Nanobody variants against a PqqD family protein

The starting design is a nanobody that sits with its CDR2 between a strand and the helices of its target, a PqqD family protein from Actinomycetes. Every structure and outcome here is predicted, and none comes from a measurement.

Target sequence: MSVLTLHPDVSAADTEDGMVLLDEVGGRYWQLNGTGATVLRALLDGATPGEVARSLAERYPGLTTERTNSDVAALIISLSEARLVVTA

Starting nanobody: QLQLVESGGGLVQAGGSMRLSCAASGTISDYMMGWHRQAPGKQRELVARIGFDIVLYDDSVKGRFTISRDNTKNTVYLQMNSLKVEDTAVYYCAAGDIHRYGHGDYFDYWGQGTQVTVSS

This is the structural model for those sequences.
């Protein structure tokens, strides 16, 4: 299982309503909402995508584990394409 | 094959509001959906993407744009408020089947684009 880390040129800052990611080379900023920030913090702390998805499904009764798995996977894909995260 | 058709673009004054819609030809419930834009002379860039509950915005539109989805109508929206001249671009709806990609290009399906022009 690969560990997710921020790209070396990216920094993250918590905000009241989520998280801001700065690509220091490109100078571009990105904003995650609160749920997205919670997910990314957990992944960076070593939680597996499955563990995070399960936690989301428990918190949001209208979401199935399958849907939360997809949402977490989609976030990882989006951040990877933007070169904000890498797997080690 | 999923087809995406954008609508709602046009001319608007700076400070104004506009809502873009993206109608999909099929079920979007297993797709990550996104809005990208391409200004003249610039590369196409992601503006916002939405999974189910997780949203990511480019910081330049934070607080002004809201992406949403209605899976019952297979439609994705971009509500744009407090528009600025620099928001002028062709806006594209995109969809990616998260089951088909781990890395690289996430969006398999693209609309033809809708022009948004913000005048001062």
């Amino acid at each position: 299982m690969s560990v997710l880390t921020l790209h070396p040129d990216v920094s993250a800052a918590d905000t009241e309503d989520g998280m801001v990611l700065l690509d220091e080379v490109g100078g571009r900023y990105w904003q995650l909402n609160g749920t997205g920030a919670t997910v990314l913090r957990a992944l960076l702390d070593g939680a597996t995508p499955g563990e995070v998805a399960r936690s989301l499904a428990e918190r949001y009764p209208g979401l199935t584990t399958e849907r939360t798995n997809s949402d977490v996977a989609a976030l990882i894909i989006s951040l990877s394409e933007a070169r904000l995260v890498v797997t080690a | 094959q999923l087809q995406l058709v954008e609508s709602g673009g046009g001319l608007v004054q700076a400070g104004g509001s506009m809502r873009l819609s993206c109608a999909a030809s099929g079920t979007i419930s297993d797709y990550m959906m996104g809005w990208h834009r391409q200004a003249p002379g610039k590369q196409r860039e992601l503006v916002a993407r939405i999974g189910f509950d997780i949203v990511l915005y480019d910081d330049s539109v934070k607080g002004r744009f809201t992406i949403s989805r209605d899976n019952t109508k297979n439609t994705v929206y971009l509500q744009m408020n407090s528009l600025k001249v620099e928001d002028t671009a062709v806006y594209y709806c995109a969809a990616g089947d998260i089951h088909r990609y781990g890395h690289g290009d996430y969006f398999d399906y693209w609309g033809q684009g809708t022009q948004v022009t913000v005048s001062s």

Numbering runs sequentially along each chain, without an antibody scheme. Nanobody residues V55, Y57 and D59 pair backbone to backbone with target N33, Q31 and Y29. The nanobody's I54 lies between target helices, its F52 rests on the helix carrying target D71, and its R49 hydrogen-bonds to target S78. Each design below mutates the parent, the best nanobody up to that point.

1. What does V55→Y do in CDR2? The design ranks about the same as the parent, which stays. Tyrosine keeps valine's backbone hydrogen bonds to target N33 and also leans against that residue, but the extra contact brings no net gain.

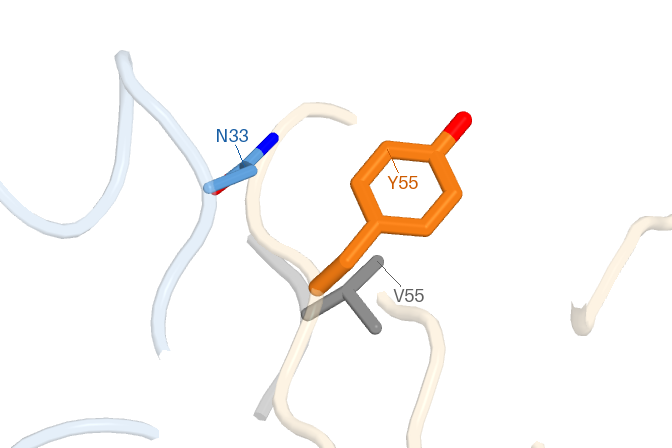
V55→Y beside target N33, with the old side chain gray, the new one orange and the target blue. Only one of the repeated predictions is pictured each time, with dashes for its possible hydrogen bonds; the text goes by what most predictions agree on, which may be fewer bonds.

2. How does Y101→F in CDR3 fare? Predicted affinity is lower, so tyrosine stays. It only grazes target I77, yet without its hydroxyl the nanobody cannot be placed reliably. That faint contact does not explain the loss.

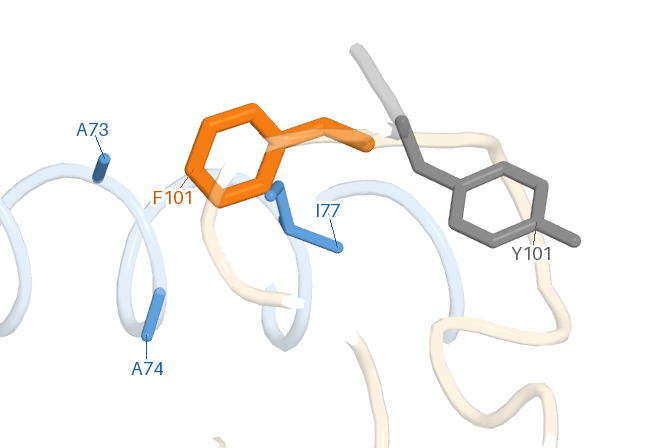
Y101→F laid onto the parent's pose, with target A73, A74 and I77.

3. What happens with V55→A? Computed binding goes up sharply, and this design becomes the parent. Alanine keeps the backbone bonds to target N33 and now nestles against it. Elsewhere, nanobody R49 gains a hydrogen bond to the backbone of target A74, I54 reaches target V72, and Y57 meets target Q31, while the links from S29 to target R67 and from K62 to target Q31 disappear. Removing valine's branches may let CDR2 settle closer.

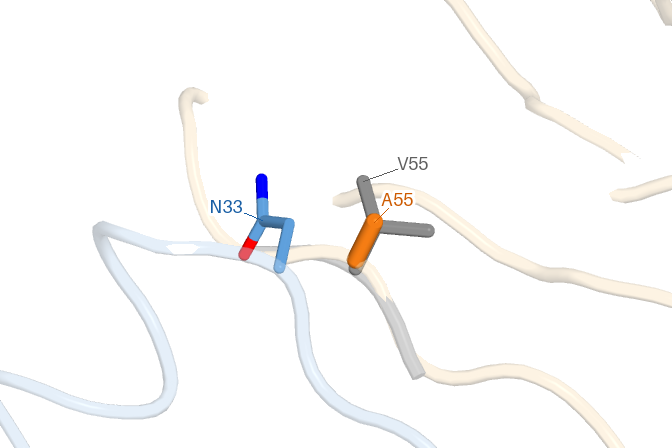
V55→A next to target N33.

4. What is the effect of S29→W in CDR1? It ranks far worse than the new parent. Serine just brushes target R67, and the tryptophan design has no dependable pose. A bulky ring may be hard to fit at this edge of the interface.

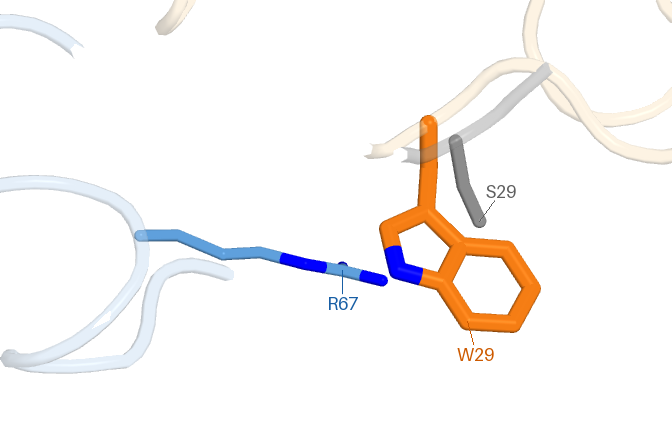
S29→W overlaid on the parent's pose near target R67.

5. Where does G51→Y in CDR2 leave the design? Predicted affinity is much lower. Glycine makes only slight contact with target D71, and with tyrosine the placement becomes uncertain. The loop probably passes too near the target helix to leave room for a ring.

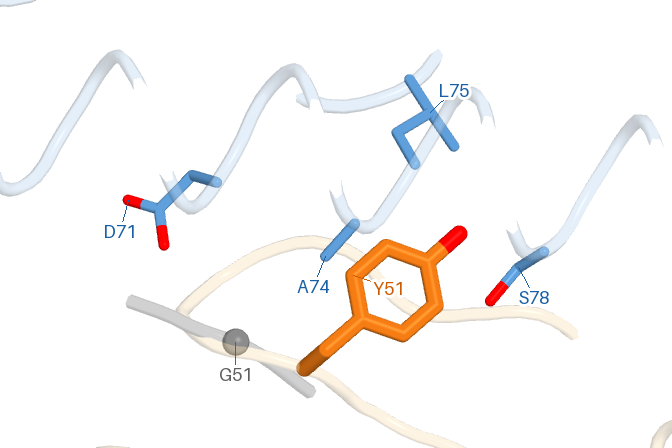
G51→Y with target D71, A74, L75 and S78.

6. Does F52→L, next along the loop, change the ranking? Hardly at all, and the parent keeps phenylalanine. Leucine likewise lies against target R67 and D71 and retains the backbone hydrogen bond to D71, though nanobody H99 loses contact with target E66. A sizeable nonpolar side chain seems sufficient here, aromatic or not.

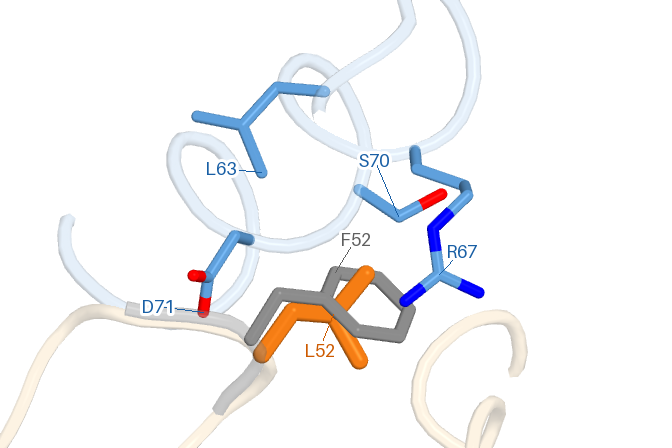
F52→L among target L63, R67, S70 and D71.

7. What follows from I54→K in CDR2? Computed binding goes down steeply. Isoleucine fits among target T35, G36, V39, D71, V72 and L75, with its backbone bonded to D71. Lysine yields no trustworthy pose, plausibly because burying a charge in this largely nonpolar pocket is costly.

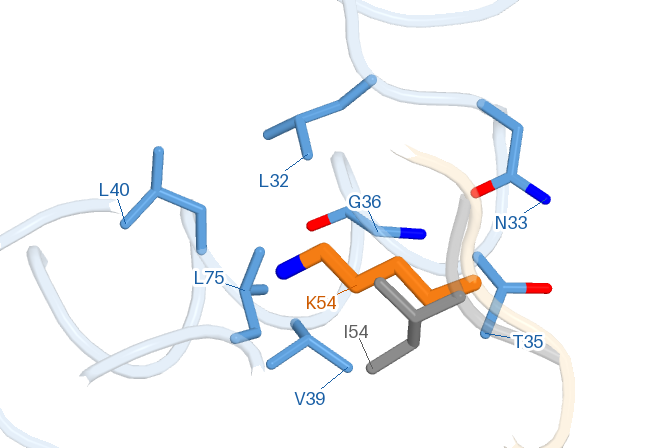
I54→K on the parent's pose, with target residues including L32, G36, V39 and L75.

8. And I54→T at the same position? This design also ranks far worse, with no reliable placement. Threonine branches like isoleucine but is shorter and carries a hydroxyl, so it probably cannot replace the hydrophobic contact with target V39 and L75.

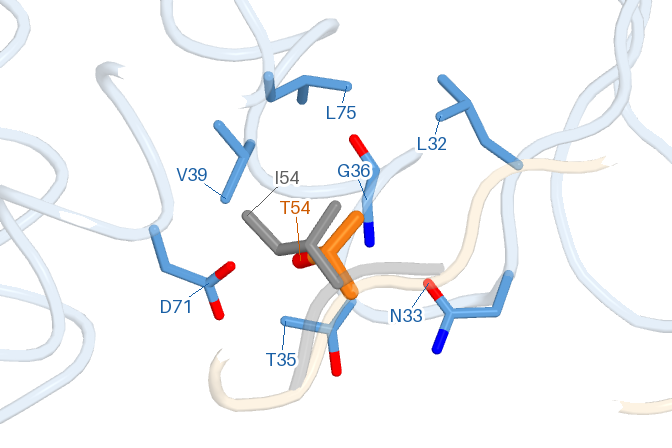
I54→T on the parent's pose, near target T35, V39, D71 and L75.

9. How does D53→Y in CDR2 compare? Predicted affinity is essentially unchanged, and the mutation is not kept. Backbone bonds to target N33 and D71 persist. Where aspartate touches target T35, tyrosine reaches target L63, R67 and T68 and hydrogen-bonds to the backbone of T64. Nanobody Y106 gains a bond to target E81, but I54 loses target V72 and H99 loses target E66, so gains and losses may cancel.

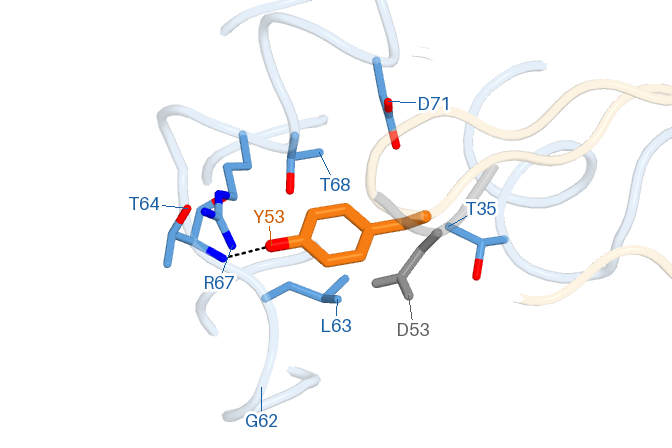
D53→Y with target residues including T35, L63, T64, R67 and T68.

10. What does I54→R bring? A much lower predicted affinity. Isoleucine's fit between the target helices gives way to an uncertain pose. Arginine is long and charged, and likely suits the space around target G36, V39 and L75 no better than lysine does.

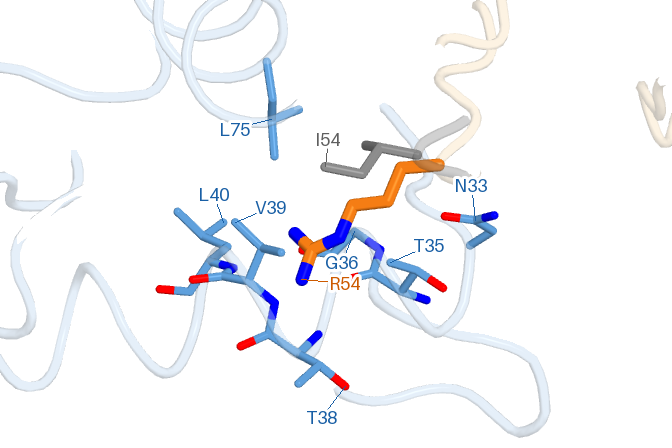
I54→R laid onto the parent's pose, near target G36, V39, L40 and L75.

11. How does the design respond to A55→T? It ranks far worse, so alanine remains. Threonine preserves the backbone pairing with target N33 but loses the additional hydrogen bond and the packing there. The contacts with target A74, V72 and Q31 that came with alanine also vanish. Threonine and valine both branch right beside the backbone, which may hold CDR2 away from the target.

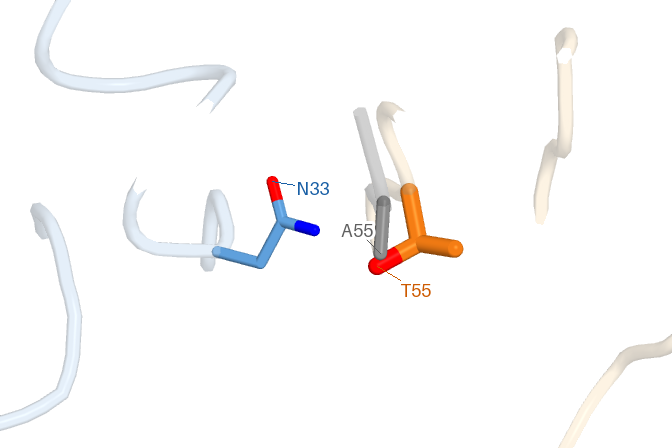
A55→T beside target N33.

12. What comes of I54→S? Computed binding goes down by a wide margin, and no pose can be trusted. Small, polar serine presumably leaves empty much of the space that isoleucine fills against target V39, V72 and L75.

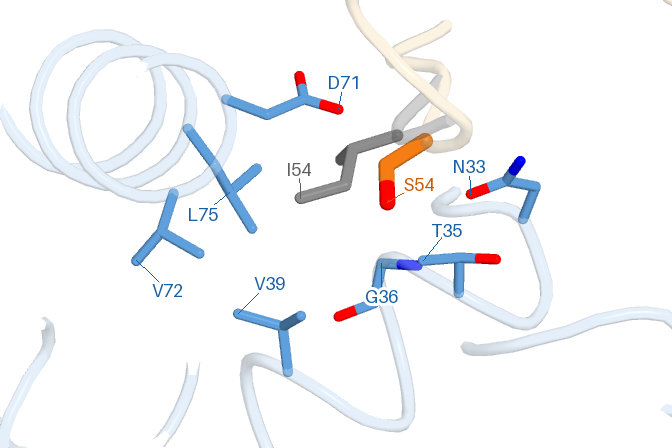
I54→S on the parent's pose, with target residues including G36, V39, V72 and L75.

13. What about R49→G at the start of CDR2? The design ranks worse and is set aside. Arginine hydrogen-bonds to target S78 and the backbone of A74, whereas glycine holds no lasting contact. The nanobody shifts: its M32 moves onto target A74, I77 and S78, but D30 loses a salt bridge to target R67, and F52 and I54 give up contacts with target D71. Arginine appears to help position the nanobody along this helix.

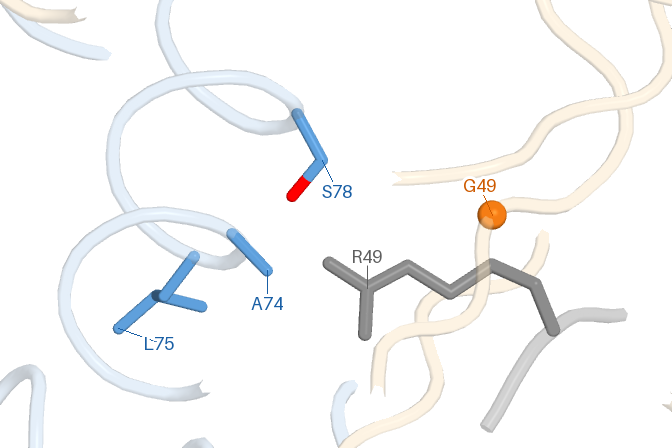
R49→G opposite target A74, L75 and S78.

14. How does D53→K turn out? Predicted affinity is higher, and this design becomes the parent. Lysine keeps the backbone bonds to target N33 and D71 and the contact with T35, and extends to target Y60 and L63. Nanobody F52 now touches target L63, H99 meets target R67 and S70, and D105 no longer lies near the like charge of target E81, although I98 loses target D71. Tyrosine also removed aspartate's charge without benefit, so the gain may come from lysine's flexible reach or its positive charge near target D71.

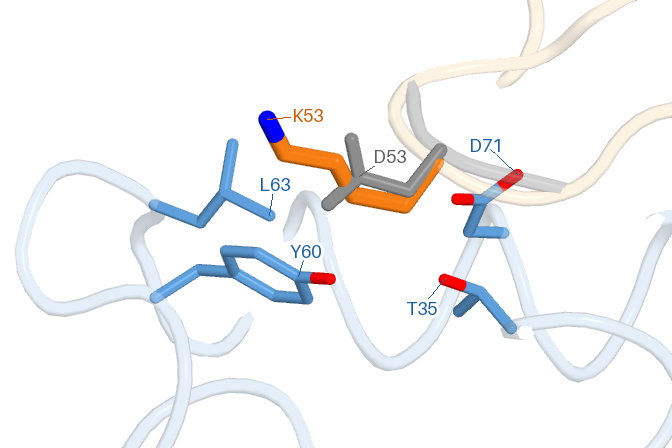
D53→K among target T35, Y60, L63 and D71.

15. What does F52→S do to this parent? Computed binding goes down heavily. Phenylalanine covers target L63, R67 and D71, while the serine design cannot be placed with confidence. Since leucine was tolerated in the previous parent, lost nonpolar bulk is the likely cause.

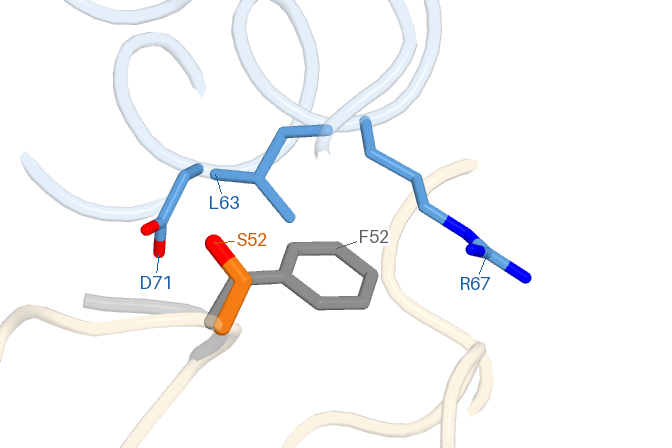
F52→S overlaid on the parent's pose, with target L63, R67 and D71.

16. Where does G104→N in CDR3 rank? About level with the parent, which is retained. Glycine skims target I77 and E81, and asparagine skims only E81, so neither seems to contribute much to the interface.

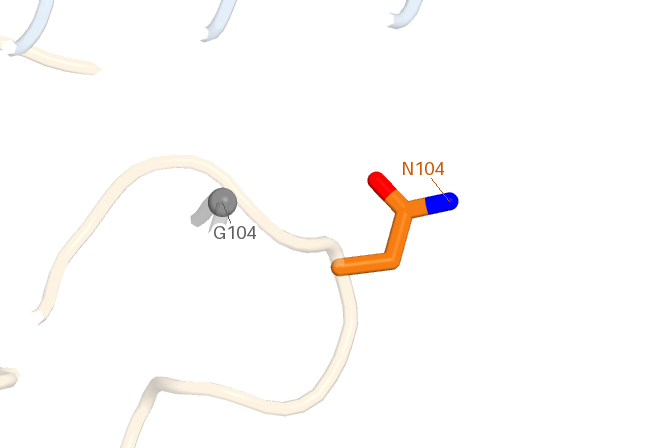
G104→N with the parent laid onto the new pose and no target residue near enough to draw.

The best design overall carries D53→K + V55→A. It ranks far better than the start, and its interface is predicted with confidence.

Final nanobody: QLQLVESGGGLVQAGGSMRLSCAASGTISDYMMGWHRQAPGKQRELVARIGFKIALYDDSVKGRFTISRDNTKNTVYLQMNSLKVEDTAVYYCAAGDIHRYGHGDYFDYWGQGTQVTVSS

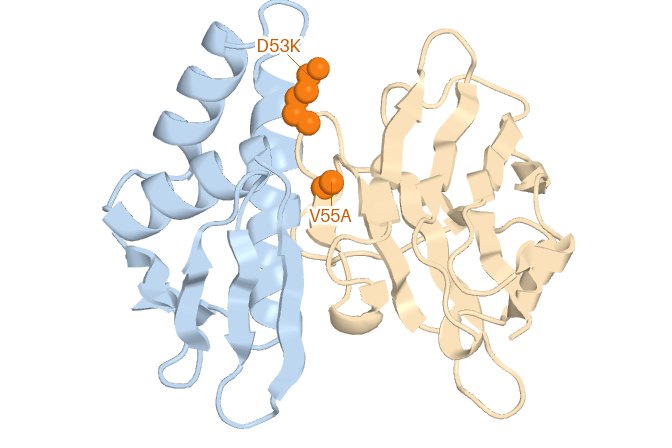
The whole final complex, with the target pale blue, the nanobody pale orange and the side chains of D53→K + V55→A as orange spheres.

The predictions favor an interface carried by CDR2 and the adjoining framework. Nanobody A55, Y57 and D59 pair with the target backbone, L56 rests on target W30 and L32, and the acidic D58 and D59 form salt bridges with target R28. Alanine does best at position 55: branching beside the backbone seems unwelcome, and bulky tyrosine does no better than valine.

Against the target helices, the predictions favor hydrophobic isoleucine at nanobody position 54, phenylalanine or leucine at 52, lysine at 53 and a hydrogen-bonding arginine at 49. They disfavor charged or polar residues at 54, serine at 52, glycine at 49, large rings at 29 and 51, and removal of the hydroxyl from Y101.